An arginine sits in a loop of archaeal nicotinamide-nucleotide adenylyltransferase, offering a binder both a positive charge and a backbone open to hydrogen bonding. It was part of the site addressed here by an 84-residue minibinder. All the structures and binding outcomes that follow were predicted by computation, and none came from an experiment.

The target sequence: MRALLIGRFQPFHKGHLAVIKKILGEADELIIVVGSSQHRDAVENPFSAEERVEMIRRVLDTEGVTGVQIFKVPDIGDDNRYPGHVMEHVPSFDVVYSGNSLVQRLFSAAGKEVRAINLIKRKEYSGTEIRRRMTTGEKWGHLVPEAVVKYLNEIKGVERVKKLEKGTG

The starting binder: VKLTKKRLKKLLRKFAKKLGMEVFEAELYGVPVLKAINEDYDFMLYYDSNNDKFFFDYIDDDDEVDSVELKTEQDMEDFVKEVI

Here is the predicted structure of the unmutated complex.
Amino acid sequence: MRALLIGRFQPFHKGHLAVIKKILGEADELIIVVGSSQHRDAVENPFSAEERVEMIRRVLDTEGVTGVQIFKVPDIGDDNRYPGHVMEHVPSFDVVYSGNSLVQRLFSAAGKEVRAINLIKRKEYSGTEIRRRMTTGEKWGHLVPEAVVKYLNEIKGVERVKKLEKGTG
Amino acid sequence: VKLTKKRLKKLLRKFAKKLGMEVFEAELYGVPVLKAINEDYDFMLYYDSNNDKFFFDYIDDDDEVDSVELKTEQDMEDFVKEVI
């Protein structure tokens, strides 16, 4: 059974890792779709798709997690059929896992099996909260895997998030 | 009172003004939405045409949201109170 998980991962955090491990406890393979792949350098999407893939890859390598393929999928072109757009960009899959009810409804309407999943400690492990802490100087490093902290330091990710919040970028 | 897209959008704009939120039309995953957002909160209103239902989401990011079906205008008020 091959599963699919869609997310923005801005940034990849411990809640995402927990979900990935849970899915791989019941699926043989996982496709991770990094959504909004054409968006970067914006307040709500500060990291490029390539940077987000690198975060995920480093964490999976550090955790010894295998059986995962990662794909970048841009947000919609001209369509009212986002699930079909995803299916054109990735290998076949049997089930969609999502904690996002809009995603769940879209794929269910397209005839895919959907399994809901809740992120662990969702108020703490959220991209919005992590980015907010980056701009305020509050501690955030414990909310992401260590490999993500190291990578964000390498690319000066906190400085980027702060500049975007000020309207310069 | 019967729920309409127009009434719910008006209600969301009233909440947004009271709470100091920016409101704008957007499209997520090909679905038209009305967003209300500030530094602390991100809400989204949309219509599910497949089931003829309105949904109101509290958004952390695209990866997980809290969602409620709106059967009355009071459902939106109750959900905002629970989140905030």
């Amino acid at each position: 059974m091959r599963a699919l998980l869609i997310g923005r991962f801005q940034p990849f955090h411990k809640g995402h890792l927990a979900v990935i491990k849970k899915i791989l406890g019941e699926a043989d393979e996982l496709i991770i779709v990094v959504g909004s792949s054409q968006h970067r350098d914006a307040v709500e999407n500060p990291f490029s798709a390539e940077e987000r893939v690198e975060m995920i890859r480093r964490v999976l390598d550090t955790e010894g997690v295998t059986g995962v393929q990662i794909f970048k999928v841009p947000d919609i072109g001209d369509d009212n059929r986002y699930p079909g757009h995803v299916m054109e960009h990735v290998p076949s899959f049997d089930v969609v896992y999502s904690g996002n009810s809009l995603v769940q409804r879209l794929f269910s309407a397209a005839g895919k099996e959907v399994r809901a999943i809740n992120l662990i400690k969702r108020k703490e492990y959220s991209g919005t909260e992590i980015r907010r802490r980056m701009t305020t100087g509050e501690k955030w490093g414990h909310l992401v895997p260590e490999a993500v902290v190291k990578y964000l330091n390498e690319i000066k990710g906190v400085e980027r998030v702060k500049k975007l919040e000020k309207g310069t970028g | 009172v019967k729920l309409t897209k127009k009434r719910l959008k008006k209600l969301l704009r009233k909440f947004a003004k009271k709470l100091g939120m920016e409101v704008f039309e957007a499209e997520l995953y090909g679905v038209p939405v009305l967003k209300a957002i500030n530094e602390d909160y991100d809400f989204m209103l949309y219509y599910d045409s497949n089931n003829d239902k309105f949904f109101f989401d509290y958004i952390d990011d695209d990866d997980e949201v809290d969602s409620v079906e709106l059967k009355t205008e009071q459902d939106m008020e109750d959900f905002v109170k629970e989140v905030i």

That arginine, the target's R8, began in a salt bridge with binder D62, part of an acidic turn between the binder's fourth and fifth strands. Just past the turn, binder V65 paired backbone to backbone with target G99. Elsewhere, binder Y29, V31, M44 and Y46 gathered around L102 on a target helix.

In trial 1, Y29→H/F55→Y probably impaired binding, according to the prediction. Binder Y29 had rested against target Y82, L102, V103 and L106, and binder F55 against target R105. The variant could not be placed reliably. Both edits added polarity, which may have suited those packing roles poorly, though neither was tested alone.

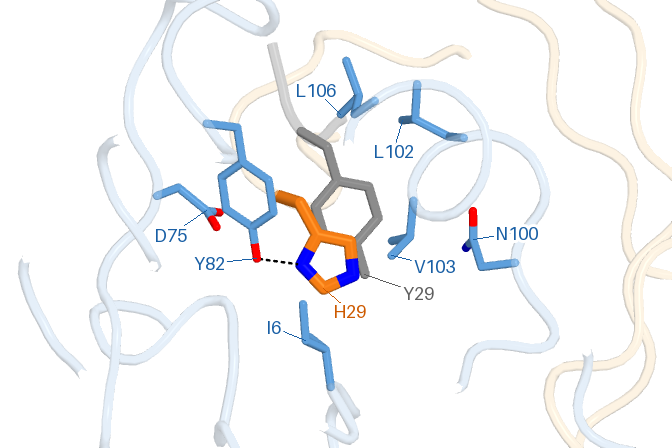
Y29→H, with the old side chain in gray, the new one in orange, and target residues including Y82, L102, V103 and L106 in blue. The close-ups each come from a single predicted structure, whose polar contacts are dashed; the text follows the consensus of the predictions, so the two can differ.

The G30→V/Y46→S/D60→S variant of trial 2 was expected to bind less tightly than the running best, still the starting design. Binder Y46 had leaned on target L102 and hydrogen-bonded to R105, while binder G30 and D60 only grazed the target. No dependable complex emerged. Serine lacks tyrosine's reach, and valine can strain a loop built around glycine, so several causes were plausible.

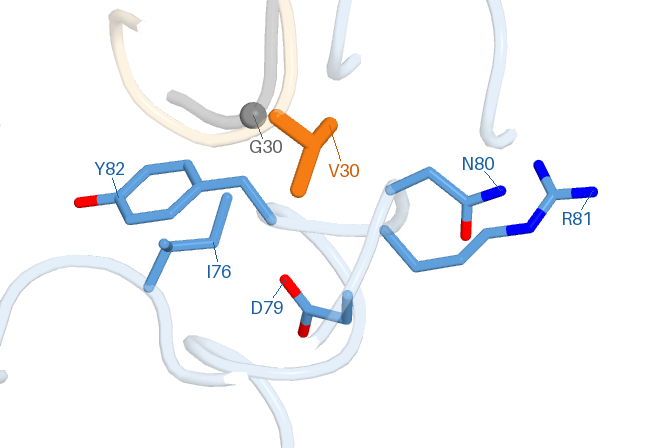
G30→V, laid onto the earlier design's pose, near target I76, D79, N80, R81 and Y82.

In trial 3, the computed effect of E25→D/E64→F on binding was neutral. Binder E64 gave up a salt bridge to target R122 and a hydrogen bond to the L119 backbone, while the phenylalanine found new packing against target H16 and V19. Position 25 made no lasting contact. The polar losses and nonpolar gains may have cancelled, and the edits were dropped.

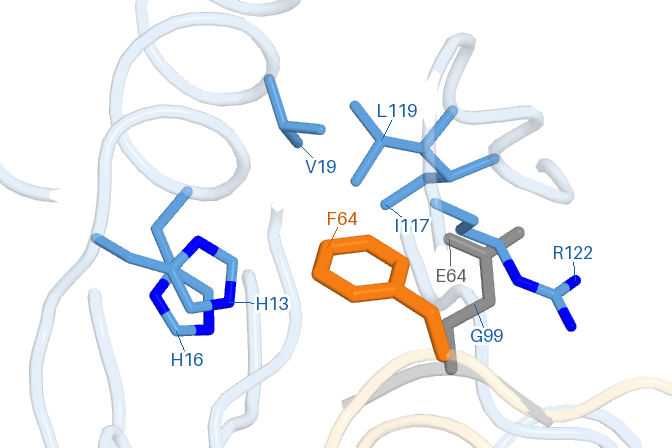
E64→F among target residues including H16, V19, G99, L119 and R122.

Trial 4's lone edit, L28→Q, was predicted to improve binding, and it entered the running best. Leucine and glutamine alike only brushed target L102, so local contacts did not explain the gain. The binder did shift, however. Its D61 gained hydrogen bonds to target R8 and the T128 backbone while losing its bond to G127, and its D62 let go of R8.

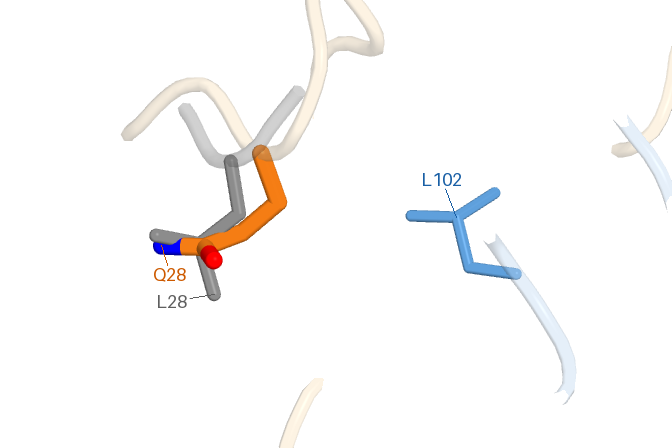
L28→Q beside target L102.

In trial 5, the D62→P variant was expected to bind about as well as the running best, and was not kept. In the shifted pose, binder D62 had hydrogen-bonded to target H13 and H16. Proline instead lay against target R8, its backbone bonding to N100. Neighboring binder residues also traded contacts, suggesting that the turn could rearrange to make up for the lost carboxylate.

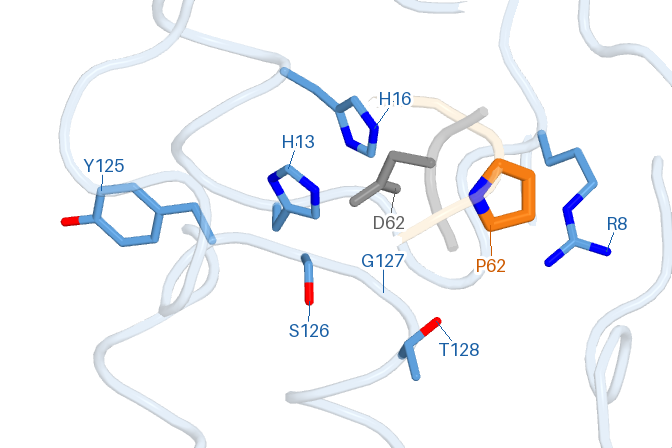
D62→P with target R8, H13, H16 and the stretch from Y125 to T128.

The modelled effect of D60→N in trial 6 was detrimental. Binder D60 had formed a salt bridge with target R122, and the variant found no convincing position on the target. Asparagine is nearly the same shape as aspartate but uncharged, so the likely cost was losing that attraction with nothing to replace it.

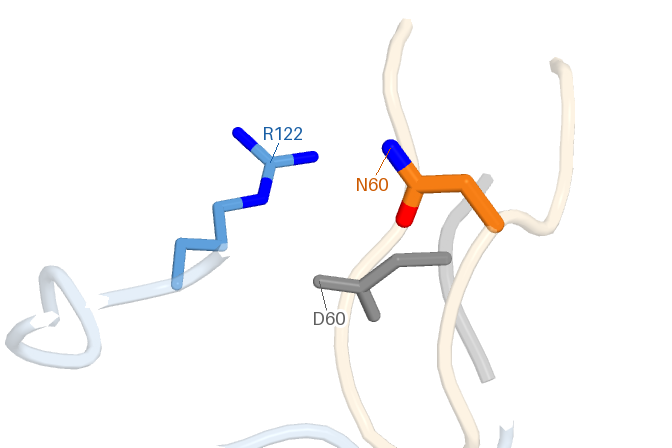
D60→N next to target R122.

In trial 7, P32→A probably weakened binding, as modelled. Neither residue held a consistent contact with the target, yet binder D62 lost its hydrogen bond to target H16, and binder D63 its backbone bond to target N100. Proline restricts the backbone, so it may have helped by holding the binder in shape.

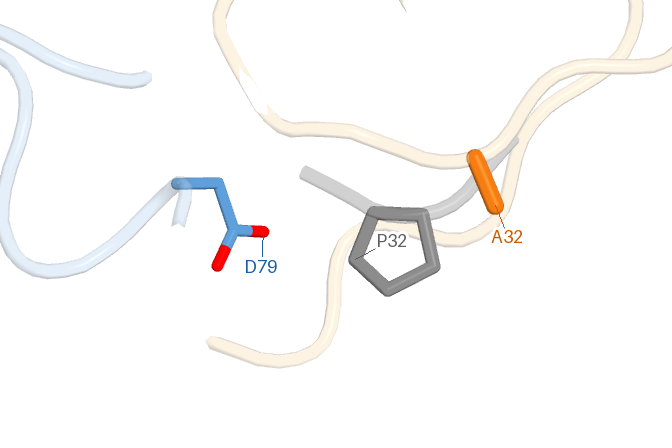
P32→A with target D79.

Trial 8's G30→H/D61→Y/D63→Q variant was predicted to bind far less tightly than the running best. Binder D61 had made salt bridges to target R8 and R131 and hydrogen bonds to T128, while binder D63 lay against R8. With no trustworthy pose for the variant, the cause was uncertain. Removing negative charge beside arginines seemed a likely one, though replacing the loop glycine could also have hurt.

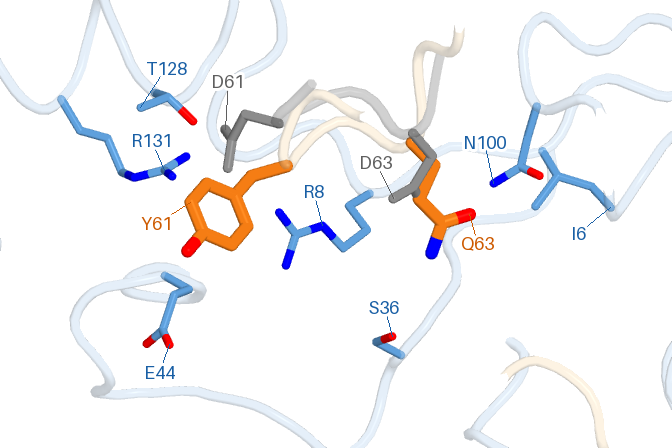
D61→Y/D63→Q amid target residues including R8, N100, T128 and R131.

In trial 9, the predicted effect of E27→V/D60→Y was favorable, and both edits were carried forward. Binder V27 settled against target D78, which the like-charged glutamate had hardly reached. Binder Y60 gave up the salt bridge to target R122 but packed along both R122 and K123. An aromatic ring can lie against such long side chains, perhaps supplying the compensation that asparagine had lacked. Either edit could have driven the gain.

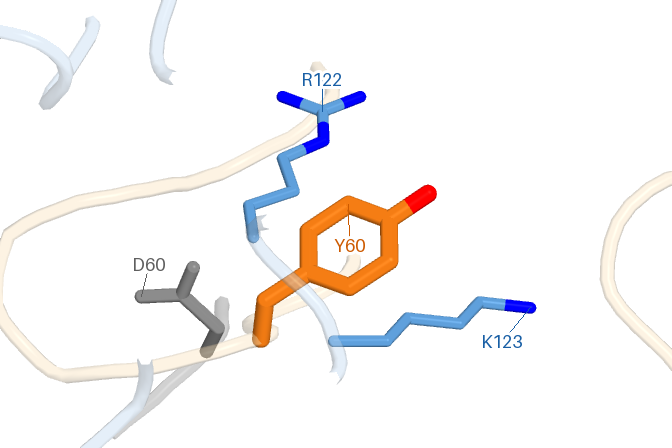
D60→Y alongside target R122 and K123.

In trial 10, V31→Y/D61→L was predicted to impair binding severely. Binder V31 had nestled against target L102 and L106, and binder D61 had hydrogen-bonded to the backbone of target G127. The new contacts could not be established. Tyrosine may have been too bulky for the valine's place, and leucine's side chain cannot form hydrogen bonds.

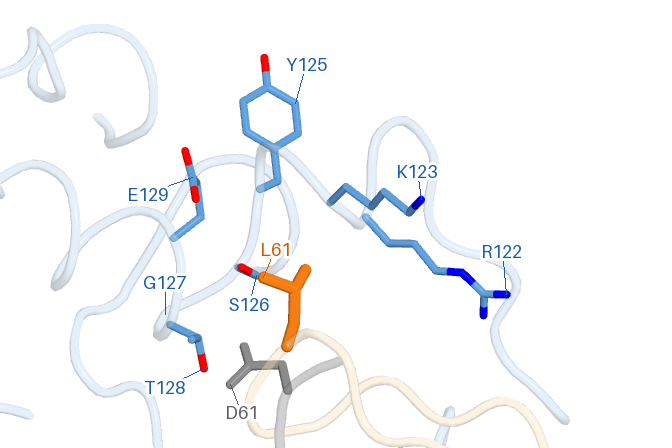
D61→L, overlaid on the earlier design's pose, near target residues including S126, G127 and T128.

The E22→K/E64→F variant of trial 11 was expected to bind more tightly than the running best, and replaced it. Binder F64 packed against target V19, G99, I117, N118 and L119, whereas binder K22 only skimmed target T168. The same phenylalanine had brought no net gain in trial 3, but by now E64 no longer had its salt bridge or hydrogen bond, so there may have been less to lose. The partner edit also differed, leaving the credit unsettled.

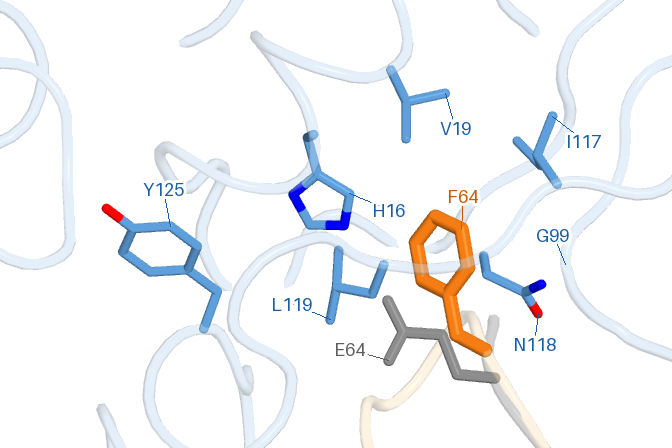
E64→F with target residues including V19, G99, I117, N118 and L119.

In trial 12, the computed effect of Y29→T/N50→E/F55→E was strongly detrimental. Binder Y29 had covered target Y82, L102 and V103, while binder N50 and F55 had touched target A109 and R105, respectively. No reliable arrangement was found for the variant. Glutamate might seem a natural partner for R105, but together with trial 1, the result suggested that this face preferred large hydrophobic rings.

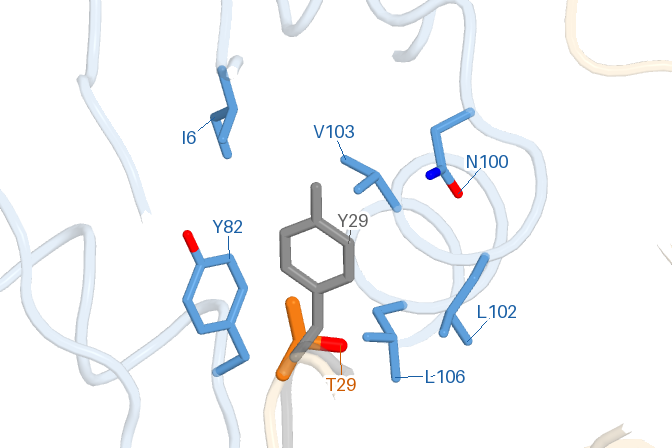
Y29→T, placed on the earlier design's pose, near target residues including Y82, L102 and V103.

In trial 13, D62→E/V65→S/V68→T probably improved binding, going by the prediction, and all three edits were kept. Binder E62 retained the aspartate's salt bridges to target R8 and R131 and, being a carbon longer, also hydrogen-bonded to T128. Binder S65 preserved the backbone pairing with target G99 and added hydrogen bonds to S101. Position 68 stayed clear of the interface. The added polar contacts offered a plausible explanation, though no edit was isolated.

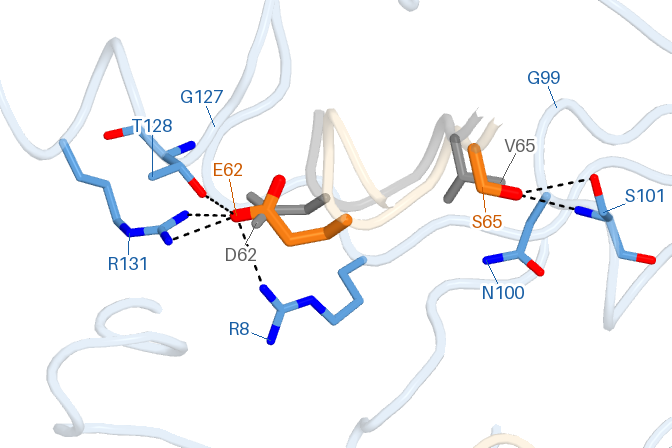
D62→E/V65→S with target residues including R8, G99, S101, T128 and R131.

Trial 14's I37→M/E39→L variant was expected to bind about as well as the running best, which stayed in place. Neither binder position engaged the target before or after, so the new side chains presumably had little to act on.

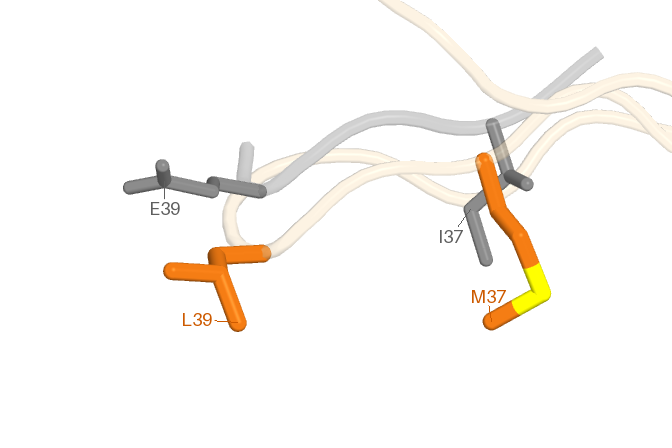
I37→M/E39→L, with no target residue near enough to draw.

In trial 15, the modelled effect of S49→K/M76→V was neutral, and the pair was set aside. Binder K49 reached target N80, which the serine had scarcely touched, while position 76 remained out of contact. The extra packing from a flexible lysine apparently counted for little.

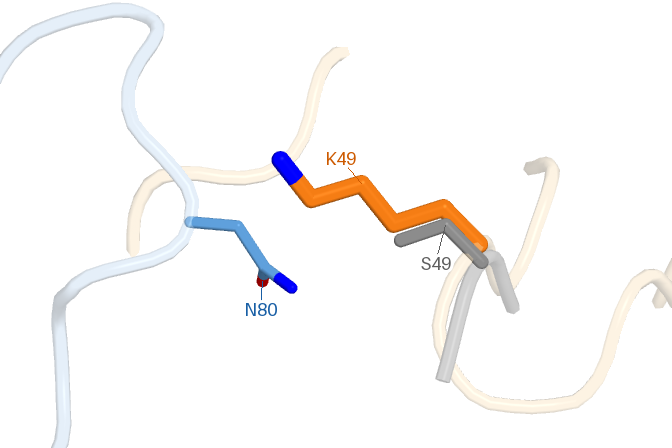
S49→K beside target N80.

In trial 16, Y41→H made no appreciable difference to predicted binding and was not adopted. Neither ring had a stable contact with the target. Elsewhere, binder E62 lost its salt bridge to target R131 and gained a backbone hydrogen bond to N100, in a reshuffle that seemed to balance out.

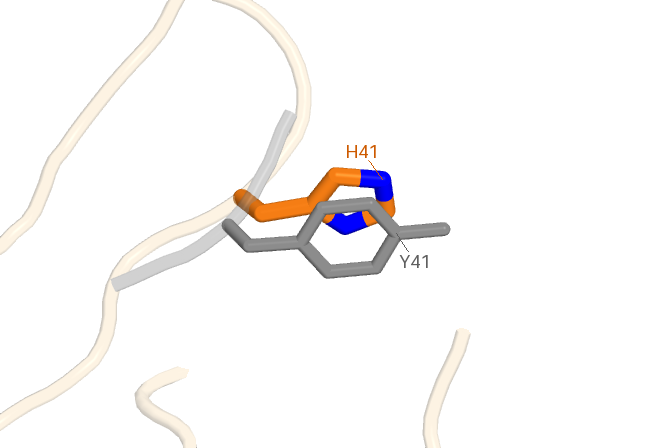
Y41→H, with no target residue close enough to show.

The best design overall came from trial 13 and carried E22→K/E27→V/L28→Q/D60→Y/D62→E/E64→F/V65→S/V68→T. Its interface was modelled with confidence, and it was predicted to bind far better than the start.

Its sequence: VKLTKKRLKKLLRKFAKKLGMKVFEAVQYGVPVLKAINEDYDFMLYYDSNNDKFFFDYIYDEDFSDSTELKTEQDMEDFVKEVI

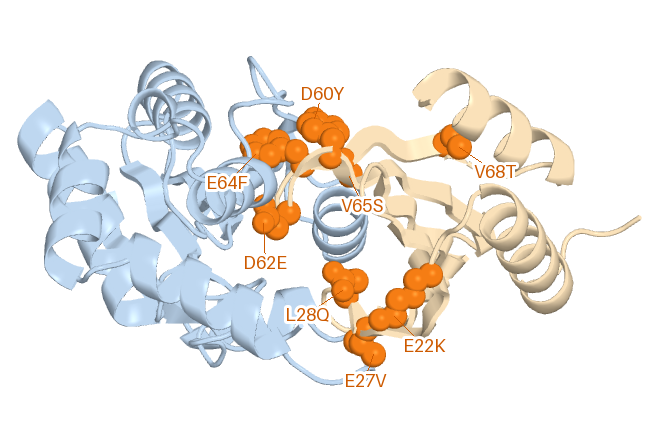
The whole final complex, with the target in pale blue, the binder in pale orange, and side chains that differ from the start as orange spheres.

The predictions favored a binder with an acidic turn facing the target's R8 and R131. In the best design, binder E62 bridged those arginines, while D61 and D63 hydrogen-bonded to the target backbone at G127 and R8. Around the turn, the favored combination had an aromatic at binder position 60 against target L119 and R122, another at 64 against target V19, I117 and L119, and a small hydroxyl side chain at 65 for target S101. On the target helix bearing L102, the preference was for hydrophobic cover from binder Y29, V31, M44 and Y46, with binder F55 against target R105. An uncharged residue at binder position 27 appeared to suit target D78, and binder Q28 and P32 were each preferred to the alternative tried, possibly for indirect reasons.

The changes to avoid, judged mostly from combined edits, were replacing binder D61 with a bulky uncharged residue, putting smaller or more polar side chains at 29, 46 or 55, and enlarging 30 or 31. Giving up a salt bridge was tolerated in these predictions where new contacts took its place, while edits that stayed clear of the target offered little.